# Changes to a minibinder against a Flammeovirga OmpA-like domain

The target was an OmpA-like domain-containing protein from Flammeovirga.

Target sequence: MAVHGVVYSHKSKIIDNVEVVVYSFVKNENMTVLTPISSTLSDENGKFELQLENHSNYQIKCFKEGWKMENNAIILAKEAHGTQKIKINCQLKKADNYELLGELHQDKKDKFRIELFDAATNTVITLKDKVFDFKFQLDKQGGYILKVINEQDHILYMNRIDIKQTVSKTIIDLPSDQKKRFPIYPFTVNTSNINEEAHTELNLIVKRMKEKENIDIKIECHTDSRGDDDFNLKISQEQAKSIKNYLILQGVSSERIIIEGFGENFLLNECKNNVKCSNLKHLENRRVEYLFLVSSTR

Starting binder sequence: SPDEARMAELRREIRALFGAIPNAHFSFNDPEDQKSDRVPTRQKQTKKLNRLLGEMSLDQLEDFADILRVVRAEHEAEEARR

In silico complex, binder last:
């Protein structure tokens, strides 16, 4: 018997290049299963045609990436008499279940908040406490803005994602967003000379940056409030430059290294000029901090 | 008769299966619907189902129930994977 029909959308627009697959219902011992027996493609007018045997029952399933069949097309011809020409139509709709799968590549087991902003509706979907991966289930395709945010509310990643397929994947390389402090102050006091004890931390930084080409580093040098403000600003800038030069000599590209010398402009405690404090409190302020950043250009 | 009791049981099961398959519309090879390029409305499908159940033999009802059980099971498997 000849079987023909039209493949169309819910708005009656024809759909071409749809794979139309015919399945027979086959009894195997005590179980009925679907077995694919024939297939064709819908043409530029959404039409298809197939030849099938009489005296069988069939199901037609339609496949196209990004589409989902809405009807169950069933041919009841097991008890058919004579030759028949059968028309059966297939209605598809754009898939309304889209997945965005993400991988978070990090060295630590930090927890992140993932926000997906839908630009068309001005709505946000939030996932909490994600460490290595996440999944969004979405009901439409289109443009979204994806953010990865740490526990201190810093945005470590932000990018536009266009969802066009039923499954989309993204890989996000995250350096630690936590500002780190050199465990041992890396300079001889009032100099820019890097001491021997600093090499351990500096070599770990170099190793990290060679392993991950898409990260930059920001290095921030601070003094305590003792001494002249202008001198403290200048020496902290020279100290930052010394660290940058060390990293360059170890093979890190200059463009990946951002430096700041702040002098005493960002004290961690009350020990500003004209406040009497212990040496221990001043040592809280005398520090070198660094932060890994994701490069927006690479 | 035993056959009539079985047929009534099968019709009840088929109606339950038809109603339990969510968000899906059935298309059957019906001469009136075959003149259209569209899938019939849910109301027309229900009218057709009731007519078919009244006209089917015991063997046809057994086969139709098996078909609907397969369709439901595949739908449930697809939903579980999403």
């Amino acid at each position: 018997m000849a079987v023909h029909g039209v493949v169309y959308s819910h708005k009656s627009k024809i759909i071409d290049n749809v794979e139309v697959v015919v399945y027979s219902f086959v009894k195997n011992e005590n179980m009925t299963v679907l077995t694919p027996i024939s297939s064709t493609l819908s043409d530029e007018n959404g039409k298809f045609e197939l030849q099938l045997e009489n005296h069988s029952n069939y199901q037609i399933k339609c496949f196209k990436e990004g589409w989902k069949m809405e009807n169950n097309a069933i041919i009841l011809a097991k008890e058919a008499h004579g030759t028949q020409k059968i028309k059966i139509n297939c209605q598809l709709k754009k898939a309304d279940n889209y997945e965005l799968l993400g991988e978070l590549h990090q060295d630590k087991k930090d927890k992140f908040r993932i926000e997906l902003f839908d630009a068309a509706t001005n709505t946000v979907i939030t996932l909490k406490d994600k460490v290595f991966d996440f999944k969004f289930q979405l009901d439409k395709q289109g443009g979204y803005i994806l953010k990865v945010i740490n526990e201190q509310d810093h945005i470590l990643y932000m990018n536009r994602i266009d969802i066009k397929q039923t499954v989309s994947k993204t890989i996000i390389d995250l350096p630690s967003d936590q500002k780190k402090r050199f465990p041992i102050y890396p300079f001889t006091v009032n100099t820019s000379n890097i001491n021997e004890e600093a090499h351990t931390e500096l070599n770990l930084i170099v190793k990290r940056m060679k392993e991950k080409e898409n990260i930059d580093i920001k290095i921030e040098c601070h003094t305590d409030s003792r001494g002249d403000d202008d001198f403290n600003l200048k020496i902290s800038q020279e100290q930052a430059k010394s660290i940058k030069n060390y990293l360059i000599l170890q093979g890190v590209s200059s463009e990946r290294i951002i430096i700041e010398g702040f002098g005493e402009n960002f004290l961690l405690n009350e020990c500003k000029n004209n406040v009497k404090c212990s040496n221990l409190k001043h040592l809280e302020n005398r520090r070198v901090e660094y932060l890994f950043l994701v490069s927006s250009t690479r | 008769s035993p056959d009539e009791a079985r047929m009534a049981e099968l019709r009840r099961e088929i109606r339950a299966l038809f109603g339990a398959i969510p968000n899906a519309h059935f298309s059957f090879n019906d001469p009136e619907d075959q003149k259209s390029d569209r899938v019939p409305t849910r109301q027309k499908q229900t009218k057709k189902l009731n007519r078919l159940l009244g006209e089917m033999s015991l063997d046809q009802l057994e086969d139709f129930a098996d078909i609907l059980r397969v369709v439901r099971a595949e739908h449930e498997a697809e939903e579980a994977r999403r």

Every binding outcome and structure described here came from computation, not experiment.

Candidate 1. D37Y and E74I, placed in the starting design (the first template), seemed strongly unfavorable to predicted binding. Binder loop residue 37 lost its salt bridge to target K87, although the tyrosine still lay against V6 and K87. In binder helix 4, residue 74 traded a salt bridge to target K61 for contact with L34, and the pose shifted. Removing both charges may have been costly, but neither change was isolated.

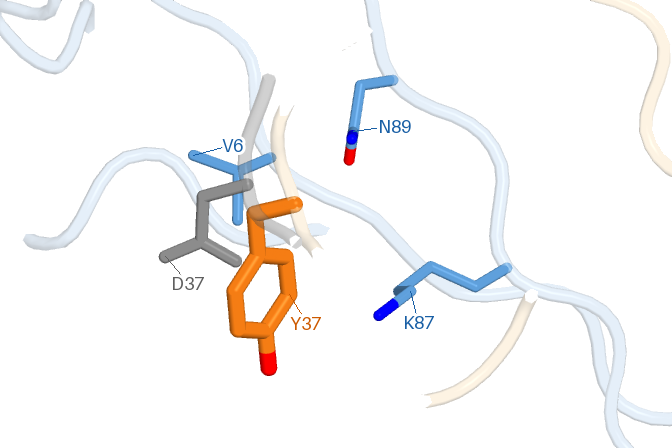
D37Y is shown with the old side chain gray, the new one orange, and target V6, K87 and N89 blue. Dashes in these pictures mark polar contacts in a single prediction; the discussion ignores those that don't recur across predictions.

Candidate 2. In models of the complex, the I67L and V71Y variant bound far less favorably than the template. In helix 4, L67 retained target F25, N57 and I74. Y71 reached further than valine, hydrogen bonding to target Q59 and the A73 backbone, while binder F28 and V70 lost contact with target I74 and F25, respectively. The ring may have disturbed nearby packing, though leucine could also have contributed.

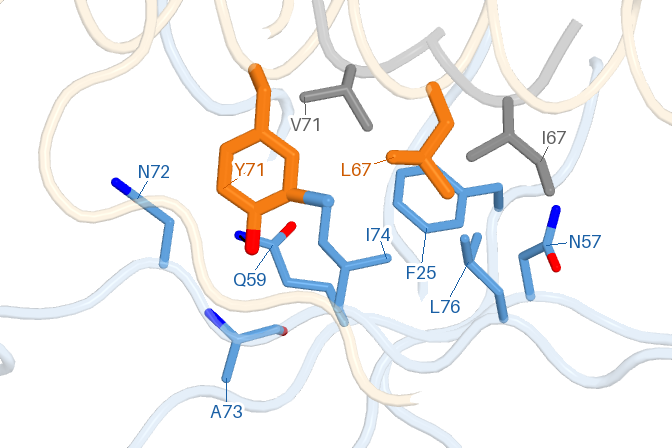
I67L and V71Y are shown with target F25, N57, Q59, A73 and I74.

Candidate 3. What N29W and V39F did, basically, was leave predicted binding as it was. Binder loop residue N29 had touched target I75 and I86 and hydrogen bonded to the L76 backbone, whereas tryptophan only grazed the target. Binder F39 stayed against target Y8 and reached N89, C90 and Q91, but lost its backbone hydrogen bond.

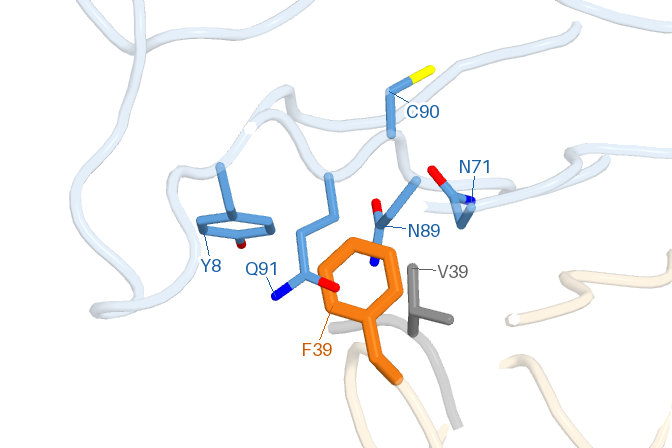
V39F is shown with target Y8, N71, N89, C90 and Q91.

Candidate 4. After N29W alone, the binder was predicted to hold the target about as tightly as the template did. Tryptophan rested against target Q84 and gave up the asparagine's contacts, which suggested that those were dispensable.

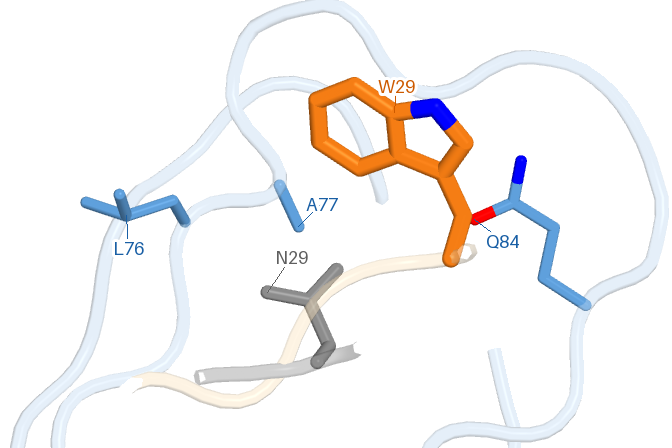
N29W is shown with target L76, A77 and Q84, with the old binder overlaid on the new pose.

Candidate 5. In this binder, S36Q and V71L did not appreciably alter computed binding. Loop residue 36 kept its backbone hydrogen bond to target N89 and added one to K87. Binder L71 settled against target I74, a reasonable hydrophobic match, but binder S27 lost its bonds to target N71 and N72. Gains and losses may have cancelled.

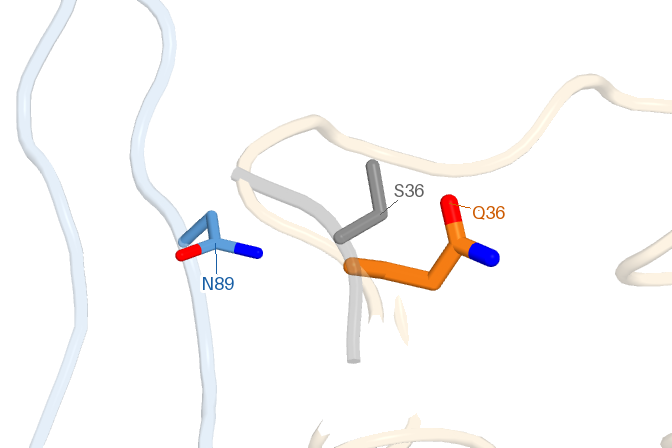
S36Q is shown with target N89.

Candidate 6. The I21R variant's modelled engagement with the target likely remained steady. The loop isoleucine had made no consistent contact, and arginine only brushed target N72, finding no partner for its charge.

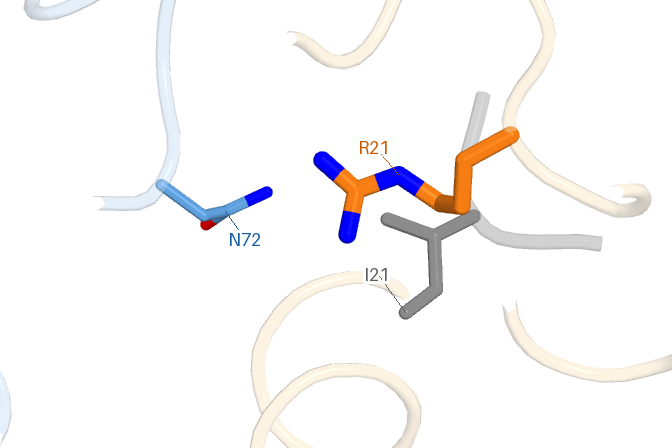
I21R is shown with target N72.

Candidate 7. R82H, placed in the template, seemed inconsequential for predicted binding. Neither side chain at the binder's C-terminus made lasting contact with the target, so there was probably little to gain or lose.

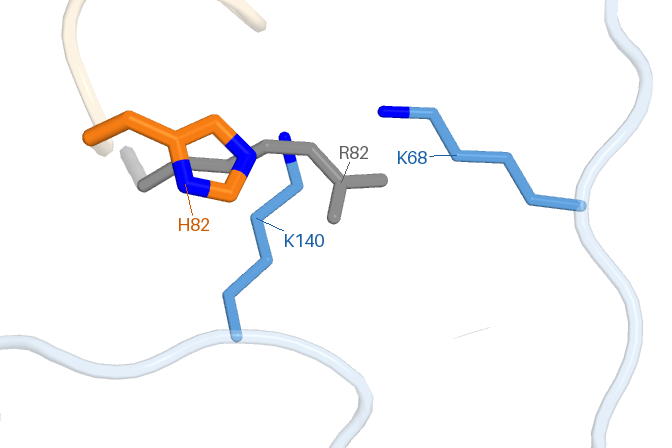
R82H is shown with target K68 and K140, with the old binder overlaid on the new pose.

Candidate 8. In the modelled complex, the H25T and I67W variant bound far less favorably than the template. In binder strand 1, T25 hydrogen bonded to target N71, and its backbone partners moved from E70 and N72 to N72 and I74. Binder W67 kept target F25 and N57 but exchanged I74 for L76. The pose shifted, and binder residues 36 to 38 lost contacts. Tryptophan may have been too bulky, although it was not tested alone.

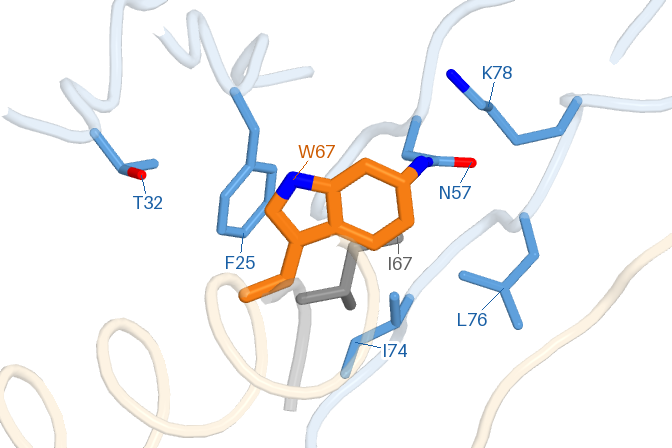
I67W is shown with target F25, N57, I74 and L76.

Candidate 9. What N29G did, in essence, was leave computed binding unchanged. Without a side chain, this loop position lost the asparagine's contacts and barely reached target I86. As tryptophan had also been tolerated, position 29 appeared to contribute little.

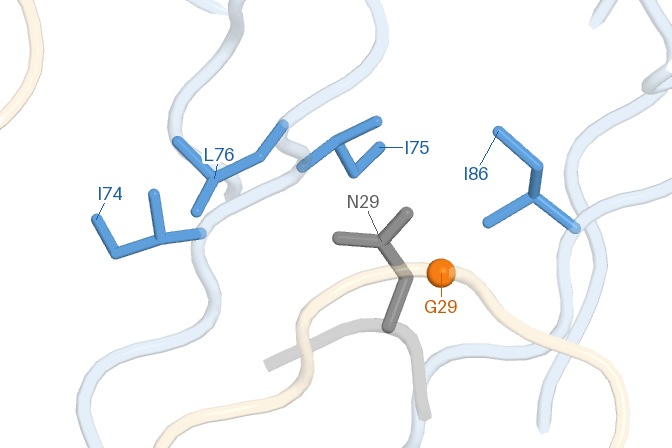
N29G is shown with target I74, I75, L76 and I86.

Candidate 10. After R38M, the binder's predicted grip was about as tight as the template's. Methionine lay against target Y8 as arginine had, and added a backbone hydrogen bond to N89. A long side chain beside the aromatic ring apparently served this loop with or without a charge.

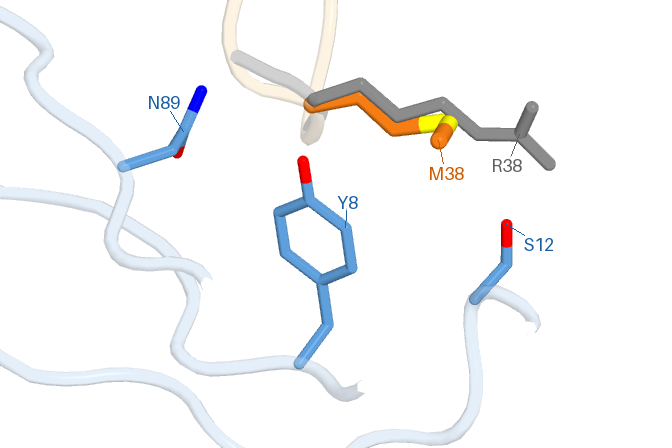
R38M is shown with target Y8, S12 and N89.

Candidate 11. In this binder, S27N made no real difference to modelled binding. In strand 1, serine had hydrogen bonded to target N71, paired with the N72 and I74 backbones and touched I88. Asparagine kept the I74 pairing, touched I86 and bonded to the K87 backbone, so one set of polar contacts seemed to replace another.

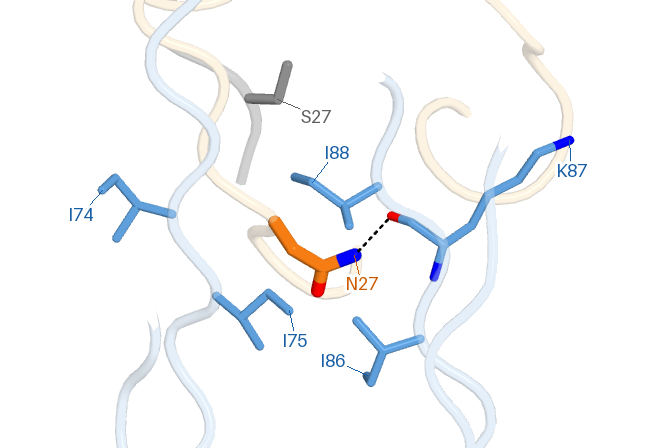
S27N is shown with target I74, I86, K87 and I88, with the old binder overlaid on the new pose.

Candidate 12. The S27I variant's predicted engagement with the target likely faded. Isoleucine still touched target I88 and paired with the I74 and L76 backbones, but its side chain could not hydrogen bond. The pose shifted, and binder residues 36 to 38 lost contacts with target N89, V6 and Y8. Position 27 seemed to suit small polar residues better than a branched hydrophobic one.

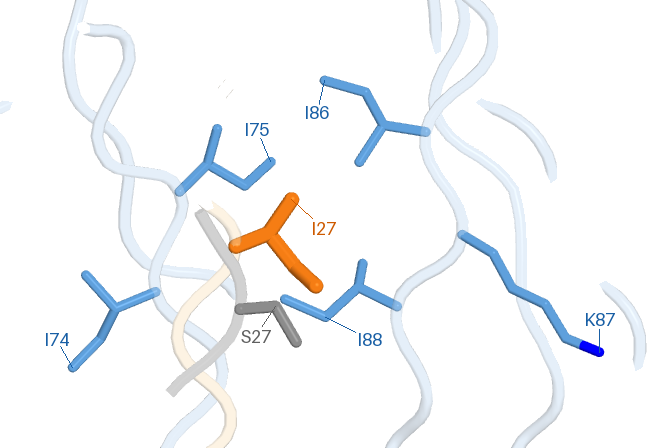
S27I is shown with target I74, I86, K87 and I88, with the old binder overlaid on the new pose.

Candidate 13. Q34R and D37N, placed in the template, appeared to matter little for computed binding. In helix 2, residue 34 moved its hydrogen bond from the backbone of target K87 to that of K85. Binder N37 stayed against target V6 and replaced the K87 salt bridge with a hydrogen bond, suggesting that a neutral polar partner could satisfy this lysine.

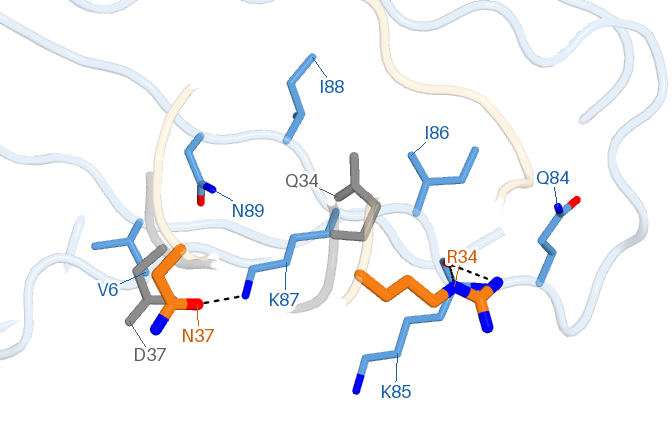
Q34R and D37N are shown with target V6, K85 and K87.

Candidate 14. In models of the complex, the E74W variant bound about as favorably as the template. The helix 4 salt bridge to target K61 gave way to packing against Y23, L34 and K61. The broad ring may have made up for the lost charge pair.

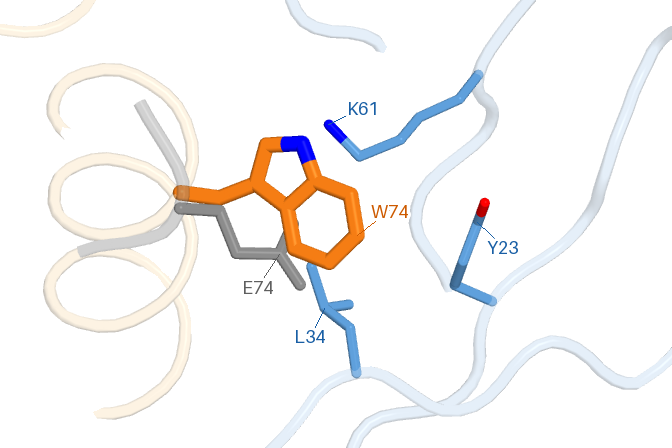
E74W is shown with target Y23, L34 and K61.

Candidate 15. What H25N did, basically, was boost predicted binding. Asparagine hydrogen bonded to target N71, which histidine had only rested against. The strand pairing slid by two residues: binder N25 paired with target N72 and I74, N23 took over target E70 and N72, and binder I21 and P22 also met target N72. A small polar residue may have favored this alignment. The contacts were not a full explanation, since similar ones had appeared without benefit in candidates 8, 11, 13 and 14. This candidate replaced the starting design as the template.

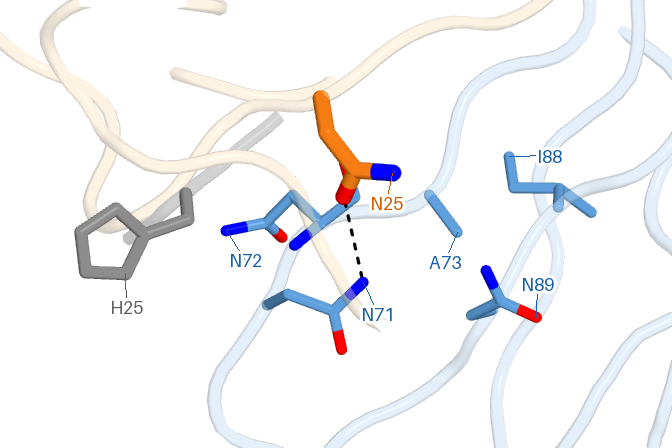
H25N is shown with target N71, N72 and A73, with the old binder overlaid on the new pose.

Candidate 16. After N23S and D66N, the binder was predicted to hold the target more loosely than the new template did. Loop residue 23 lost its hydrogen bonds to target E70 and N72, and neighboring binder residues I21, P22 and N25 also lost contacts. In helix 4, neutral N66 could not keep the salt bridge to target K27. Either loss could have been responsible, and neither change was kept.

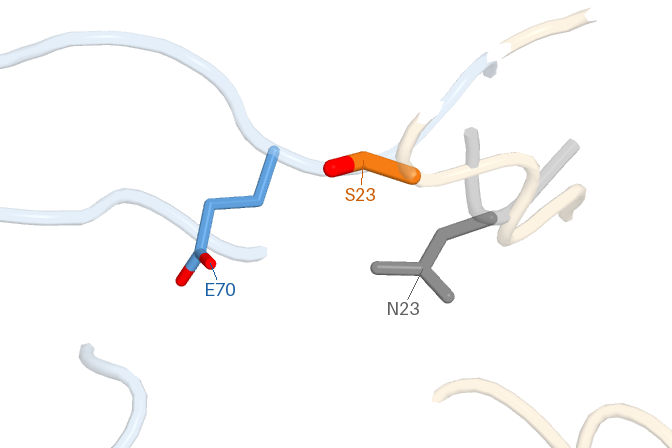
N23S is shown with target E70, with the old binder overlaid on the new pose.

Candidate 17. In this binder, A24L and I67A boosted computed binding over the template. In strand 1, alanine had scarcely reached target N72, whereas leucine lay against both N72 and I74. In helix 4, A67 kept target F25 but released N57 and I74, and binder V71 gained contact with target I74. The smaller residue may have made room for the larger one, though their effects were not separated. Both changes were kept.

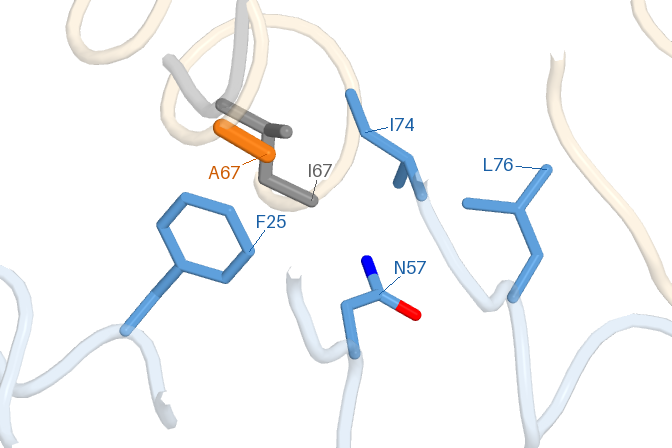
I67A is shown with target F25, N57, I74 and L76.

The best design was candidate 17, carrying A24L, H25N and I67A. Its predicted binding was far better than the starting design's, and its interface was modelled with confidence.

Final binder sequence: SPDEARMAELRREIRALFGAIPNLNFSFNDPEDQKSDRVPTRQKQTKKLNRLLGEMSLDQLEDFADALRVVRAEHEAEEARR

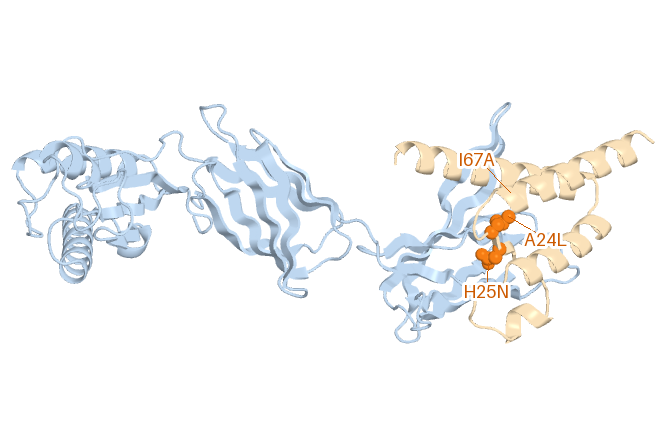
The final complex is shown with the target pale blue, the binder pale orange, and the A24L, H25N and I67A side chains as orange spheres.

Overall, the predictions favored a binder whose residues 23 to 27 ran along the backbone of target E70 to L76. Small polar side chains suited alternate positions (N23, N25 and S27), with hydrophobic L24 and F26 between them covering target I74 and L76. Only H25N improved predicted binding as a single change.

On the flanks, the favored design placed compact hydrophobic A67, V70 and V71 against the target's F25, L34 and I74 surface. Its acidic D63 and D66 paired with target K27, and binder E74 with target K61, though tryptophan also served at 74. Binder residues 36 to 39 supplied backbone hydrogen bonds, a polar partner for target K87 and packing against target V6 and Y8.

The predictions disfavored isoleucine at binder position 27. On the evidence of paired changes only, they also argued against large aromatics at 67 or 71, hydrophobic replacements at both 37 and 74, and shortening N23 while neutralizing D66. The changes tried at binder positions 21, 29, 38 and 82 made little predicted difference.